# Molecular recognition of TsaE by a helical minibinder

The target is the tRNA threonylcarbamoyladenosine biosynthesis protein TsaE from Acidaminobacter.

Target sequence: MNLIINSVEAMQRFGHFLAGWLESGAVVALTGDLGAGKTTLSQSIAAGLGVKEDVTSPTFALMNVYSTTSGMEVYHFDVYRILDPSEMEDIGFDDFVYGKGVSLIEWAGMIEPMVPETALWIEIGYGFEAEERYLRLSSPSIETRAKIKVLIEAFKEEVACS

Starting binder sequence: RILGLTRAESLEPFKASNPYHQREAARLAQAYRESGGDPAILAALEATLREWRRVSIAYIRIYREFVRAE

Predicted structure:
Amino acid sequence: MNLIINSVEAMQRFGHFLAGWLESGAVVALTGDLGAGKTTLSQSIAAGLGVKEDVTSPTFALMNVYSTTSGMEVYHFDVYRILDPSEMEDIGFDDFVYGKGVSLIEWAGMIEPMVPETALWIEIGYGFEAEERYLRLSSPSIETRAKIKVLIEAFKEEVACS
Amino acid sequence: RILGLTRAESLEPFKASNPYHQREAARLAQAYRESGGDPAILAALEATLREWRRVSIAYIRIYREFVRAE
Repeated sequence: MNLIINSVEAMQRFGHFLAGWLESGAVVALTGDLGAGKTTLSQSIAAGLGVKEDVTSPTFALMNVYSTTSGMEVYHFDVYRILDPSEMEDIGFDDFVYGKGVSLIEWAGMIEPMVPETALWIEIGYGFEAEERYLRLSSPSIETRAKIKVLIEAFKEEVACS
Repeated sequence: RILGLTRAESLEPFKASNPYHQREAARLAQAYRESGGDPAILAALEATLREWRRVSIAYIRIYREFVRAE
């Protein structure tokens, strides 16, 4: 499923919208080249979930934990600099992604076999214009793909009515 | 409590560690550029980033015990 985002503000709007569809235990796996918008989208999703703190990619820290206004937690991973997949096992990655919080994983393609099958995958690609992005939303899960279809239709309707 | 910490106390290291290491890495990166690529400064930067990761992993391991207890 594909979505075109024409600006940083539109990416932020999409992130806030997506947050409303994420339930306890949800996993969002982000891919795309450096500078494509993974961090912008992560920040917008976290804000939409009720994170009030500044959200920064944990490129060197590997993971940050944020509390939300509802008491749910957000686990923000950046796996760009892992040297070996055993590092994810060392931190107990499964405890987080199969837990009750929402997980946001930047550079998730590097650890694809470890990502839950129910995860929402978002690939961010550059579009024709400088600020234009293509989002490709997918999942190995049939149930998640069905939700993606409804989510994209709802988002396009919201944008059309604004 | 886990390992003598409450859940809230287990988050305090992220609040202290990340800004500290970010400032140190930025300072060393700038010094490296100003030196024209001094390898000793690059080595110090790499050591800072390694330490940041090491302490982050230690804090994550503690915090996961609270997640597992749920």

Every structure and outcome described here is computed, and none rests on a binding measurement.

## Contacts with target residues E87, F60 and F96

Introduced together into the binder in the first trial, F14->L, R53->H and V67->Y give a predicted affinity that is severely compromised. In the starting design, F14 on binder helix 1 grazes target M63 and N64. On helix 2, R53 forms a salt bridge with target E87, and V67 rests against target F96. The variant cannot be placed on the target with confidence, so its contacts are unknown.

Histidine is shorter than arginine and mostly uncharged, which makes it a poor partner for E87, while tyrosine may need more room than valine has beside F96. Either could contribute, as could the loss of the F14 ring, but the trial does not separate them. The starting design remains the template, the best design so far and the one on which the next trial is built.

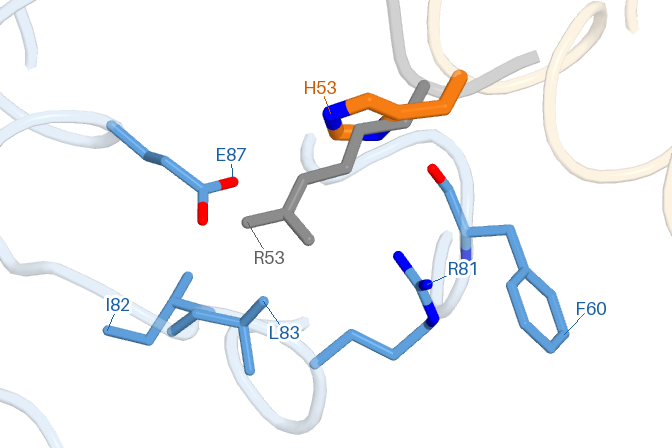
The R53->H site with target F60, R81, I82, L83 and E87, the old side chain in gray, the new one in orange and target residues in blue. In every panel, a dashed line is a polar contact in that particular model; the text counts only contacts that most of the models share.

Our calculations indicate that L49->H, R64->A and A69->M, all on binder helix 2, together favor complex formation with the target. Histidine lies against target F60 as leucine did, and position 69 makes no lasting contact before or after. The larger change is at position 64. Arginine there hydrogen-bonds to the backbone of target D90 and lies across I91, G92 and F96, whereas alanine keeps only the contact with F96. Meanwhile binder F14 settles onto target M63.

A small side chain at 64 may let the helix sit more comfortably, making up for the lost hydrogen bond, although none of the replacements can be credited individually. All three enter the template.

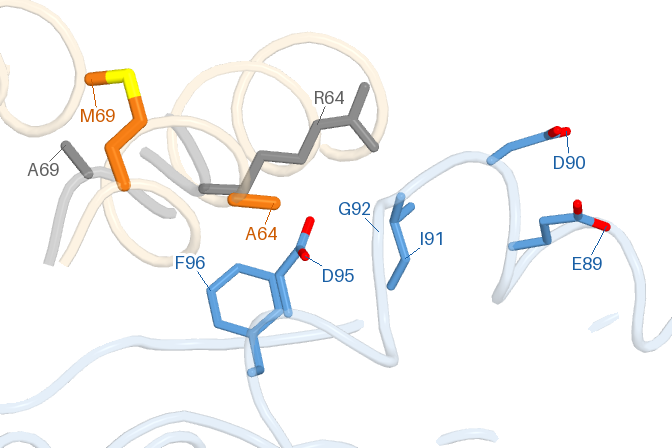
The R64->A and A69->M sites, with target E89, D90, I91, G92, D95 and F96.

## Helix positions outside the contact surface

Versus the template, a binder carrying E12->R on helix 1 and A58->G on helix 2 is predicted to bind better. Neither position touches the target steadily, with the old side chain or the new. The first replacement makes the binder more positive, which might suit a site with many acidic residues, but the second introduces a residue that usually destabilizes helices. The contacts do not explain the gain. Both replacements are carried forward.

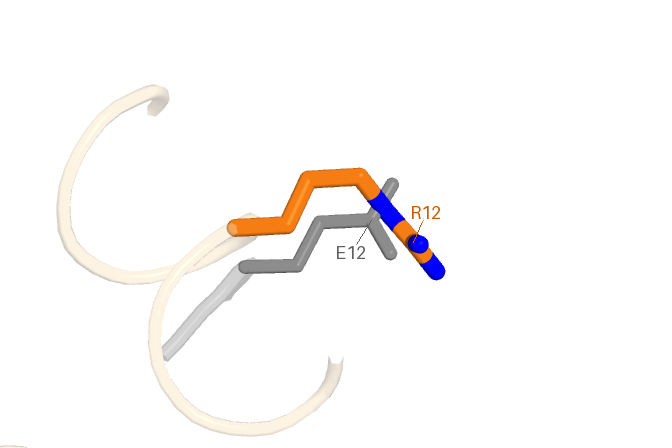
The E12->R site, with no target residue near enough to draw.

Consider H21->F, which tends to improve binding in the model. This helix 1 position exchanges a polar ring for a hydrophobic one, and neither ring has a stable partner on the target. The benefit belongs to this single replacement but is presumably indirect, perhaps arising from packing within the binder. F21 joins the template.

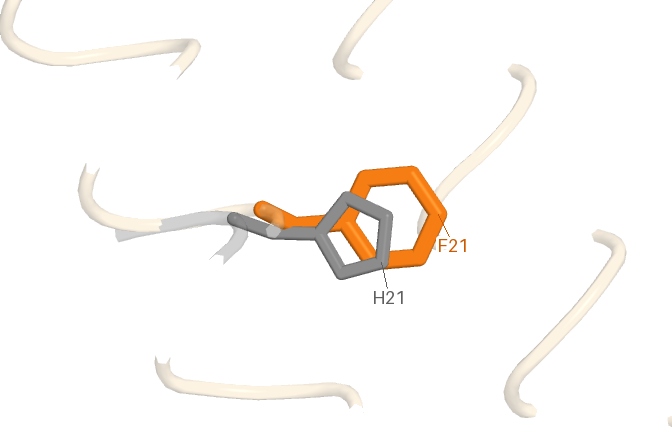
The H21->F site, with no target residue within drawing range.

## The target strands at V65 and Y75

Following K15->N and V67->L, predicted binding to the target is reduced. In the template, K15 on binder helix 1 forms a salt bridge with target E53 and a hydrogen bond to the backbone of V65. Asparagine, shorter and neutral, loses both and merely brushes V65. On helix 2, V67 nestles against the aromatic rings of target Y75 and F96. Leucine keeps F96 but exchanges Y75 for the acidic D95, a less natural neighbor for a hydrocarbon side chain.

Both changes offer plausible reasons for the decline, and their shares are unknown. The template retains K15 and V67.

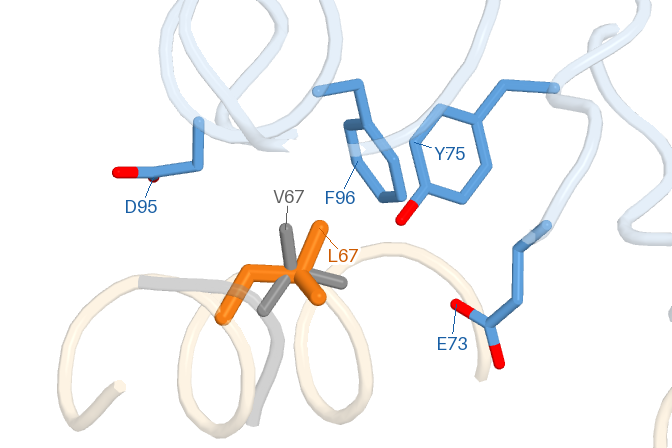
The V67->L site, with target E73, Y75, D95 and F96.

## Helix 1 and the chain ends

Introduced into the binder, P19->R gives an affinity that is predicted to improve. Position 19 follows N18, which hydrogen-bonds to target N64, but neither proline nor arginine makes a steady contact of its own. Proline lacks a backbone amide hydrogen and restricts helix geometry, so removing it may help this stretch of helix 1 present its neighbors. Added positive charge is another possible explanation. R19 is adopted.

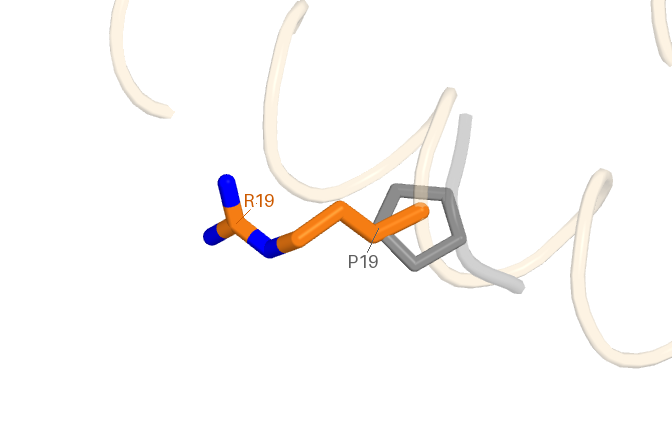
The P19->R site, with no target residue close enough to appear.

Our calculations indicate that L3->G is essentially neutral toward complex formation. The residue lies in the loop at the binder's N-terminus and has no persistent target contact in either form. Removing its hydrophobic side chain therefore takes nothing evident from the interface. The template is unchanged.

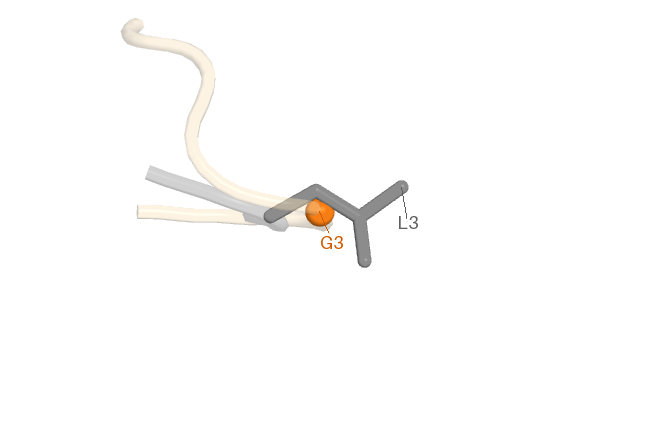
The L3->G site, with no target residue near enough to be shown.

Versus the template, the A8->E variant is expected to bind about equally well. Its neighbor R7 forms a salt bridge with target E73, but position 8 engages the target neither as alanine nor as glutamate. An extra negative charge is apparently tolerated here, which cautions against explaining the earlier gains by net charge alone. A8 stays.

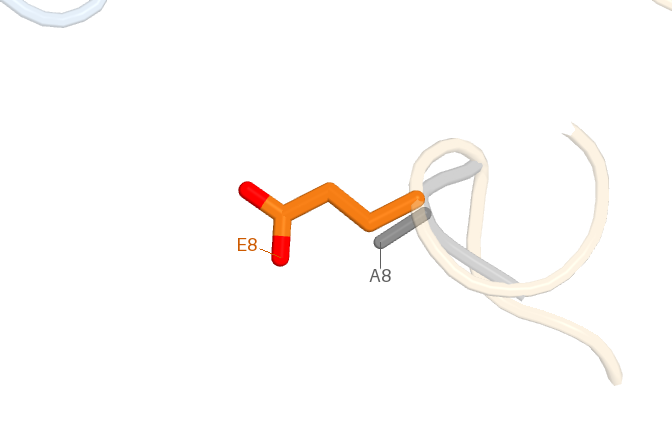
The A8->E site, with no target residue in drawing range.

Consider the combination of R33->E, Y59->H and E70->Q, which tends to leave computed binding much as it was. Positions 33 on helix 1 and 59 on helix 2 stay clear of lasting contacts. At the binder's C-terminus, E70 only skims target K100, and glutamine skims both K100 and Y75. Elsewhere, binder R53 loses its hydrogen bond to the backbone of target R81 with no evident net cost. None of the three replacements is retained.

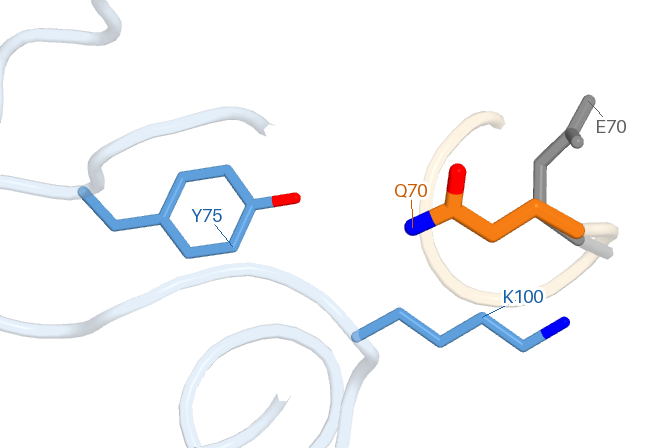
The E70->Q site, with target Y75 and K100.

## Helix 2 from the F60 loop to D95

Following H49->D, S56->F and R68->A, predicted binding is greatly reduced. In the template, binder H49 leans on target F60, the small S56 fits against A61, and R68 lies along D95. The variant yields no reliable bound arrangement, so reasons must be inferred from these former contacts.

Aspartate offers little surface to an aromatic ring and brings a charge that prefers water. Phenylalanine probably needs more space than serine occupies beside A61, and alanine lacks both the reach and the charge that suit arginine to D95. Any of these could matter, and all three replacements are discarded.

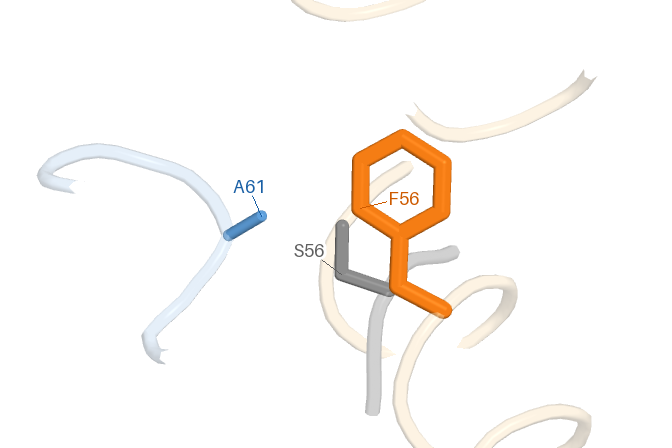
The S56->F site, with target A61.

## The binder's periphery

Introduced on its own, R33->E gives a predicted affinity that is roughly conserved. Neither side chain at this helix 1 position holds a contact with the target. The result agrees with the earlier combination containing this replacement and shows that even a charge reversal can pass unnoticed away from the interface. The template keeps R33.

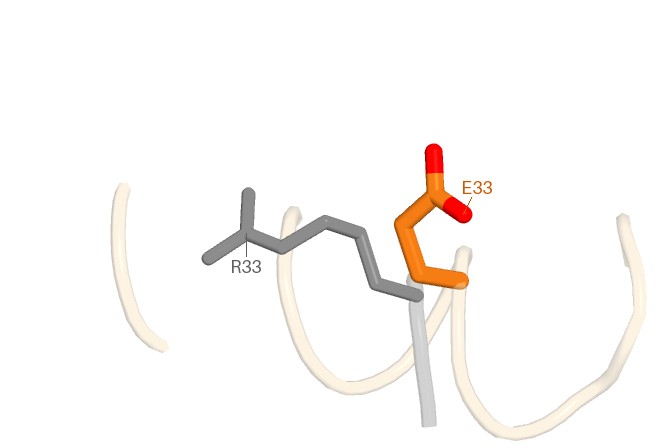
The R33->E site, with no target residue close enough to draw.

Our calculations indicate that L3->G combined with P13->L favors complex formation. Neither position contacts the target steadily before or after. Because L3->G alone was neutral on this same template, P13->L is the likely source of the gain, though the two could cooperate. Leucine suits a helix better than proline does, and may steady the segment carrying binder L11, F14 and K15.

The modelled interface also shifts elsewhere: binder A64 gains contact with target D95, and binder E70 comes near the similarly charged target E73. Both replacements pass into the template.

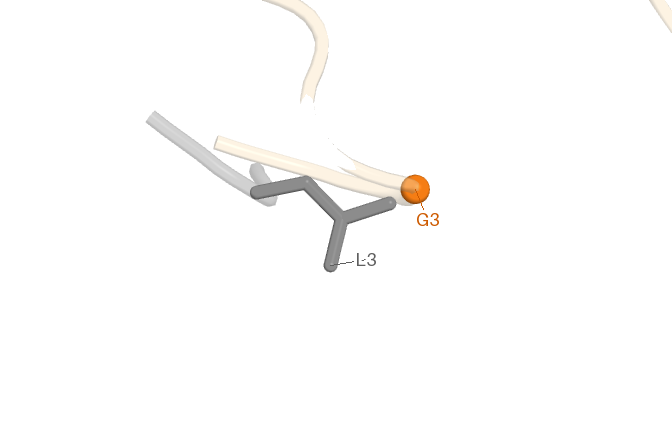
The L3->G site, with the previous binder overlaid on the new pose and no target residue near enough to draw.

## The patch around target I91 and F96

Versus the template, a binder with F14->L, R61->W and Y63->N is predicted to bind far worse. Binder F14 rests on target M63, whereas leucine touches V65 instead. R61 lies against target D90 and I91 and hydrogen-bonds to the D90 backbone, but tryptophan keeps only I91. Y63 spans target V65, E73 and F96 and hydrogen-bonds to E73, while the much smaller asparagine hardly reaches F96. In addition, binder E65 approaches the negative charge of target D95, and A64 loses its contact with that residue.

R61 and Y63 each combine nonpolar packing with a directed hydrogen bond, and losing these interactions together is a plausible cause of the drop. No single replacement is isolated, and the template stands.

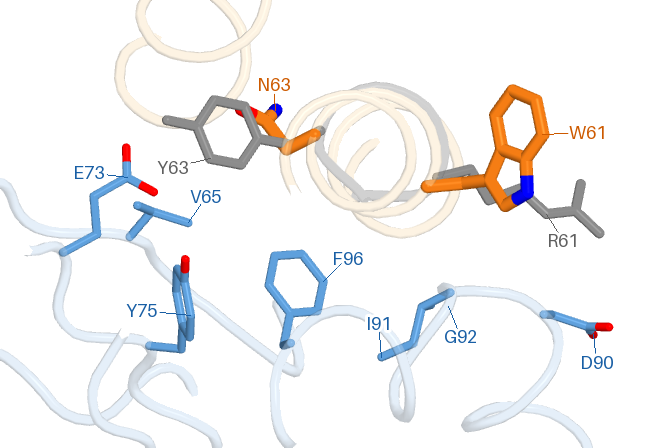
The Y63->N and R61->W sites, with target V65, E73, Y75, D90, I91, G92 and F96.

Consider R61->H with A64->F, a pair that tends to worsen modelled binding sharply. No trustworthy complex emerges for this variant. Histidine is probably too short to reproduce the contacts of R61 with target D90 and I91. Binder A64 sits close against target G92, D95 and F96, where a rigid ring may not fit.

Size alone is an incomplete explanation, since arginine occupied position 64 in the starting design, but a flexible chain can bend away as a ring cannot. The damage could come from either position, and neither replacement is kept.

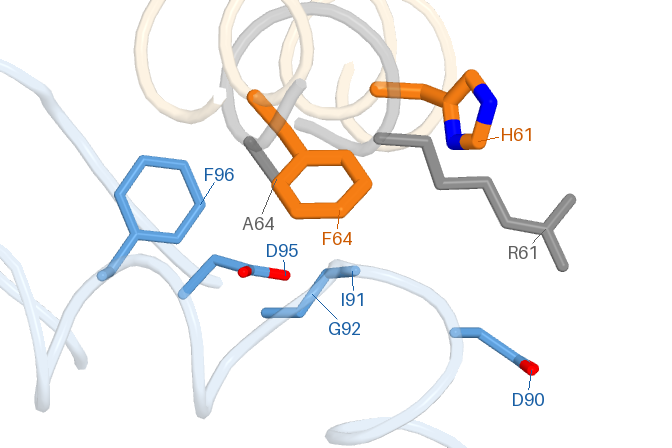
The A64->F and R61->H sites, with target D90, I91, G92, D95 and F96.

## The edges of the site at E73 and F60

Following E70->Q, predicted binding is largely unaltered. The binder's terminal glutamate lies near target E73, and glutamine removes that pairing of like charges while making only a glancing contact with K100. Binder A64 also loses its contact with target D95. The repulsion may be weak at a mobile chain end, or the small changes may cancel. E70 remains.

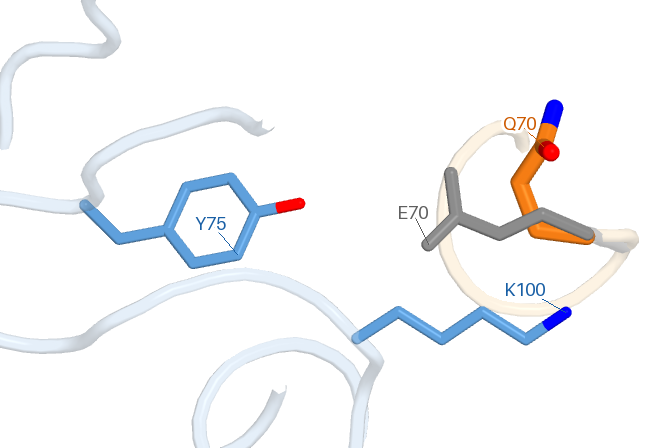
The E70->Q site alongside target Y75 and K100.

Introduced into the binder, H49->K gives a computed affinity that is approximately conserved. Lysine lies against target F60 as histidine does, presumably through the hydrocarbon part of its side chain, and the contact between binder A64 and target D95 again lapses. Leucine, histidine and lysine all make the F60 contact, suggesting that it calls for adequate surface more than a particular functional group. H49 is retained.

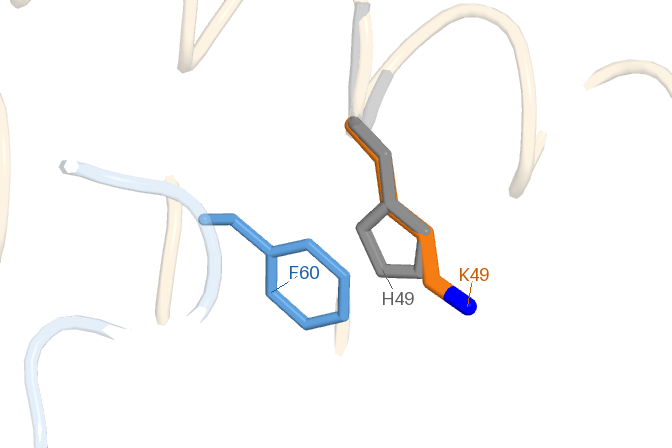
The H49->K site, with target F60.

## The whole interface

The best design overall carries L3->G, E12->R, P13->L, P19->R, H21->F, L49->H, A58->G, R64->A and A69->M. It is predicted to bind far better than the starting design, and its interface is modelled with confidence.

Final binder sequence: RIGGLTRAESLRLFKASNRYFQREAARLAQAYRESGGDPAILAALEATHREWRRVSIGYIRIYAEFVRME

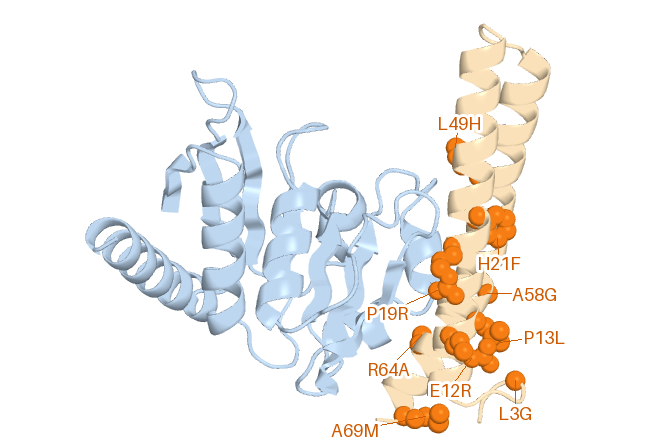
The final complex, with the target in pale blue, the binder in pale orange and side chains that differ from the start as orange spheres.

The predictions favor a binder whose helix 2 covers the target's hydrophobic surface. Binder W52 and a residue with enough packing surface at 49 meet target F60, and a small residue at 56 fits against A61. Binder I57 and I60 cover target L62, M63, I91 and F96. Around F96, the favored arrangement is tyrosine at 63, also hydrogen-bonded to target E73, with alanine at 64 and valine at 67. Helix 1 adds L11 against target V65, F14 against M63 and a hydrogen bond from N18 to N64.

Long, basic binder side chains suit the acidic border: R7 pairs with target E73, K15 with E53, R53 with E87 and R68 with D95, while R61 reaches the D90 backbone. The predictions argue against shortening K15, R53, R61, Y63 or R68, placing bulky rings at 56, 64 or 67, or putting aspartate at 49, although each of these cautions comes from combined replacements.

Outside the contact surface, the calculations favor phenylalanine at 21 and replacing the helix 1 prolines at 19 and probably 13, while the replacements tried at 3, 8, 33 and 70 make little difference on their own.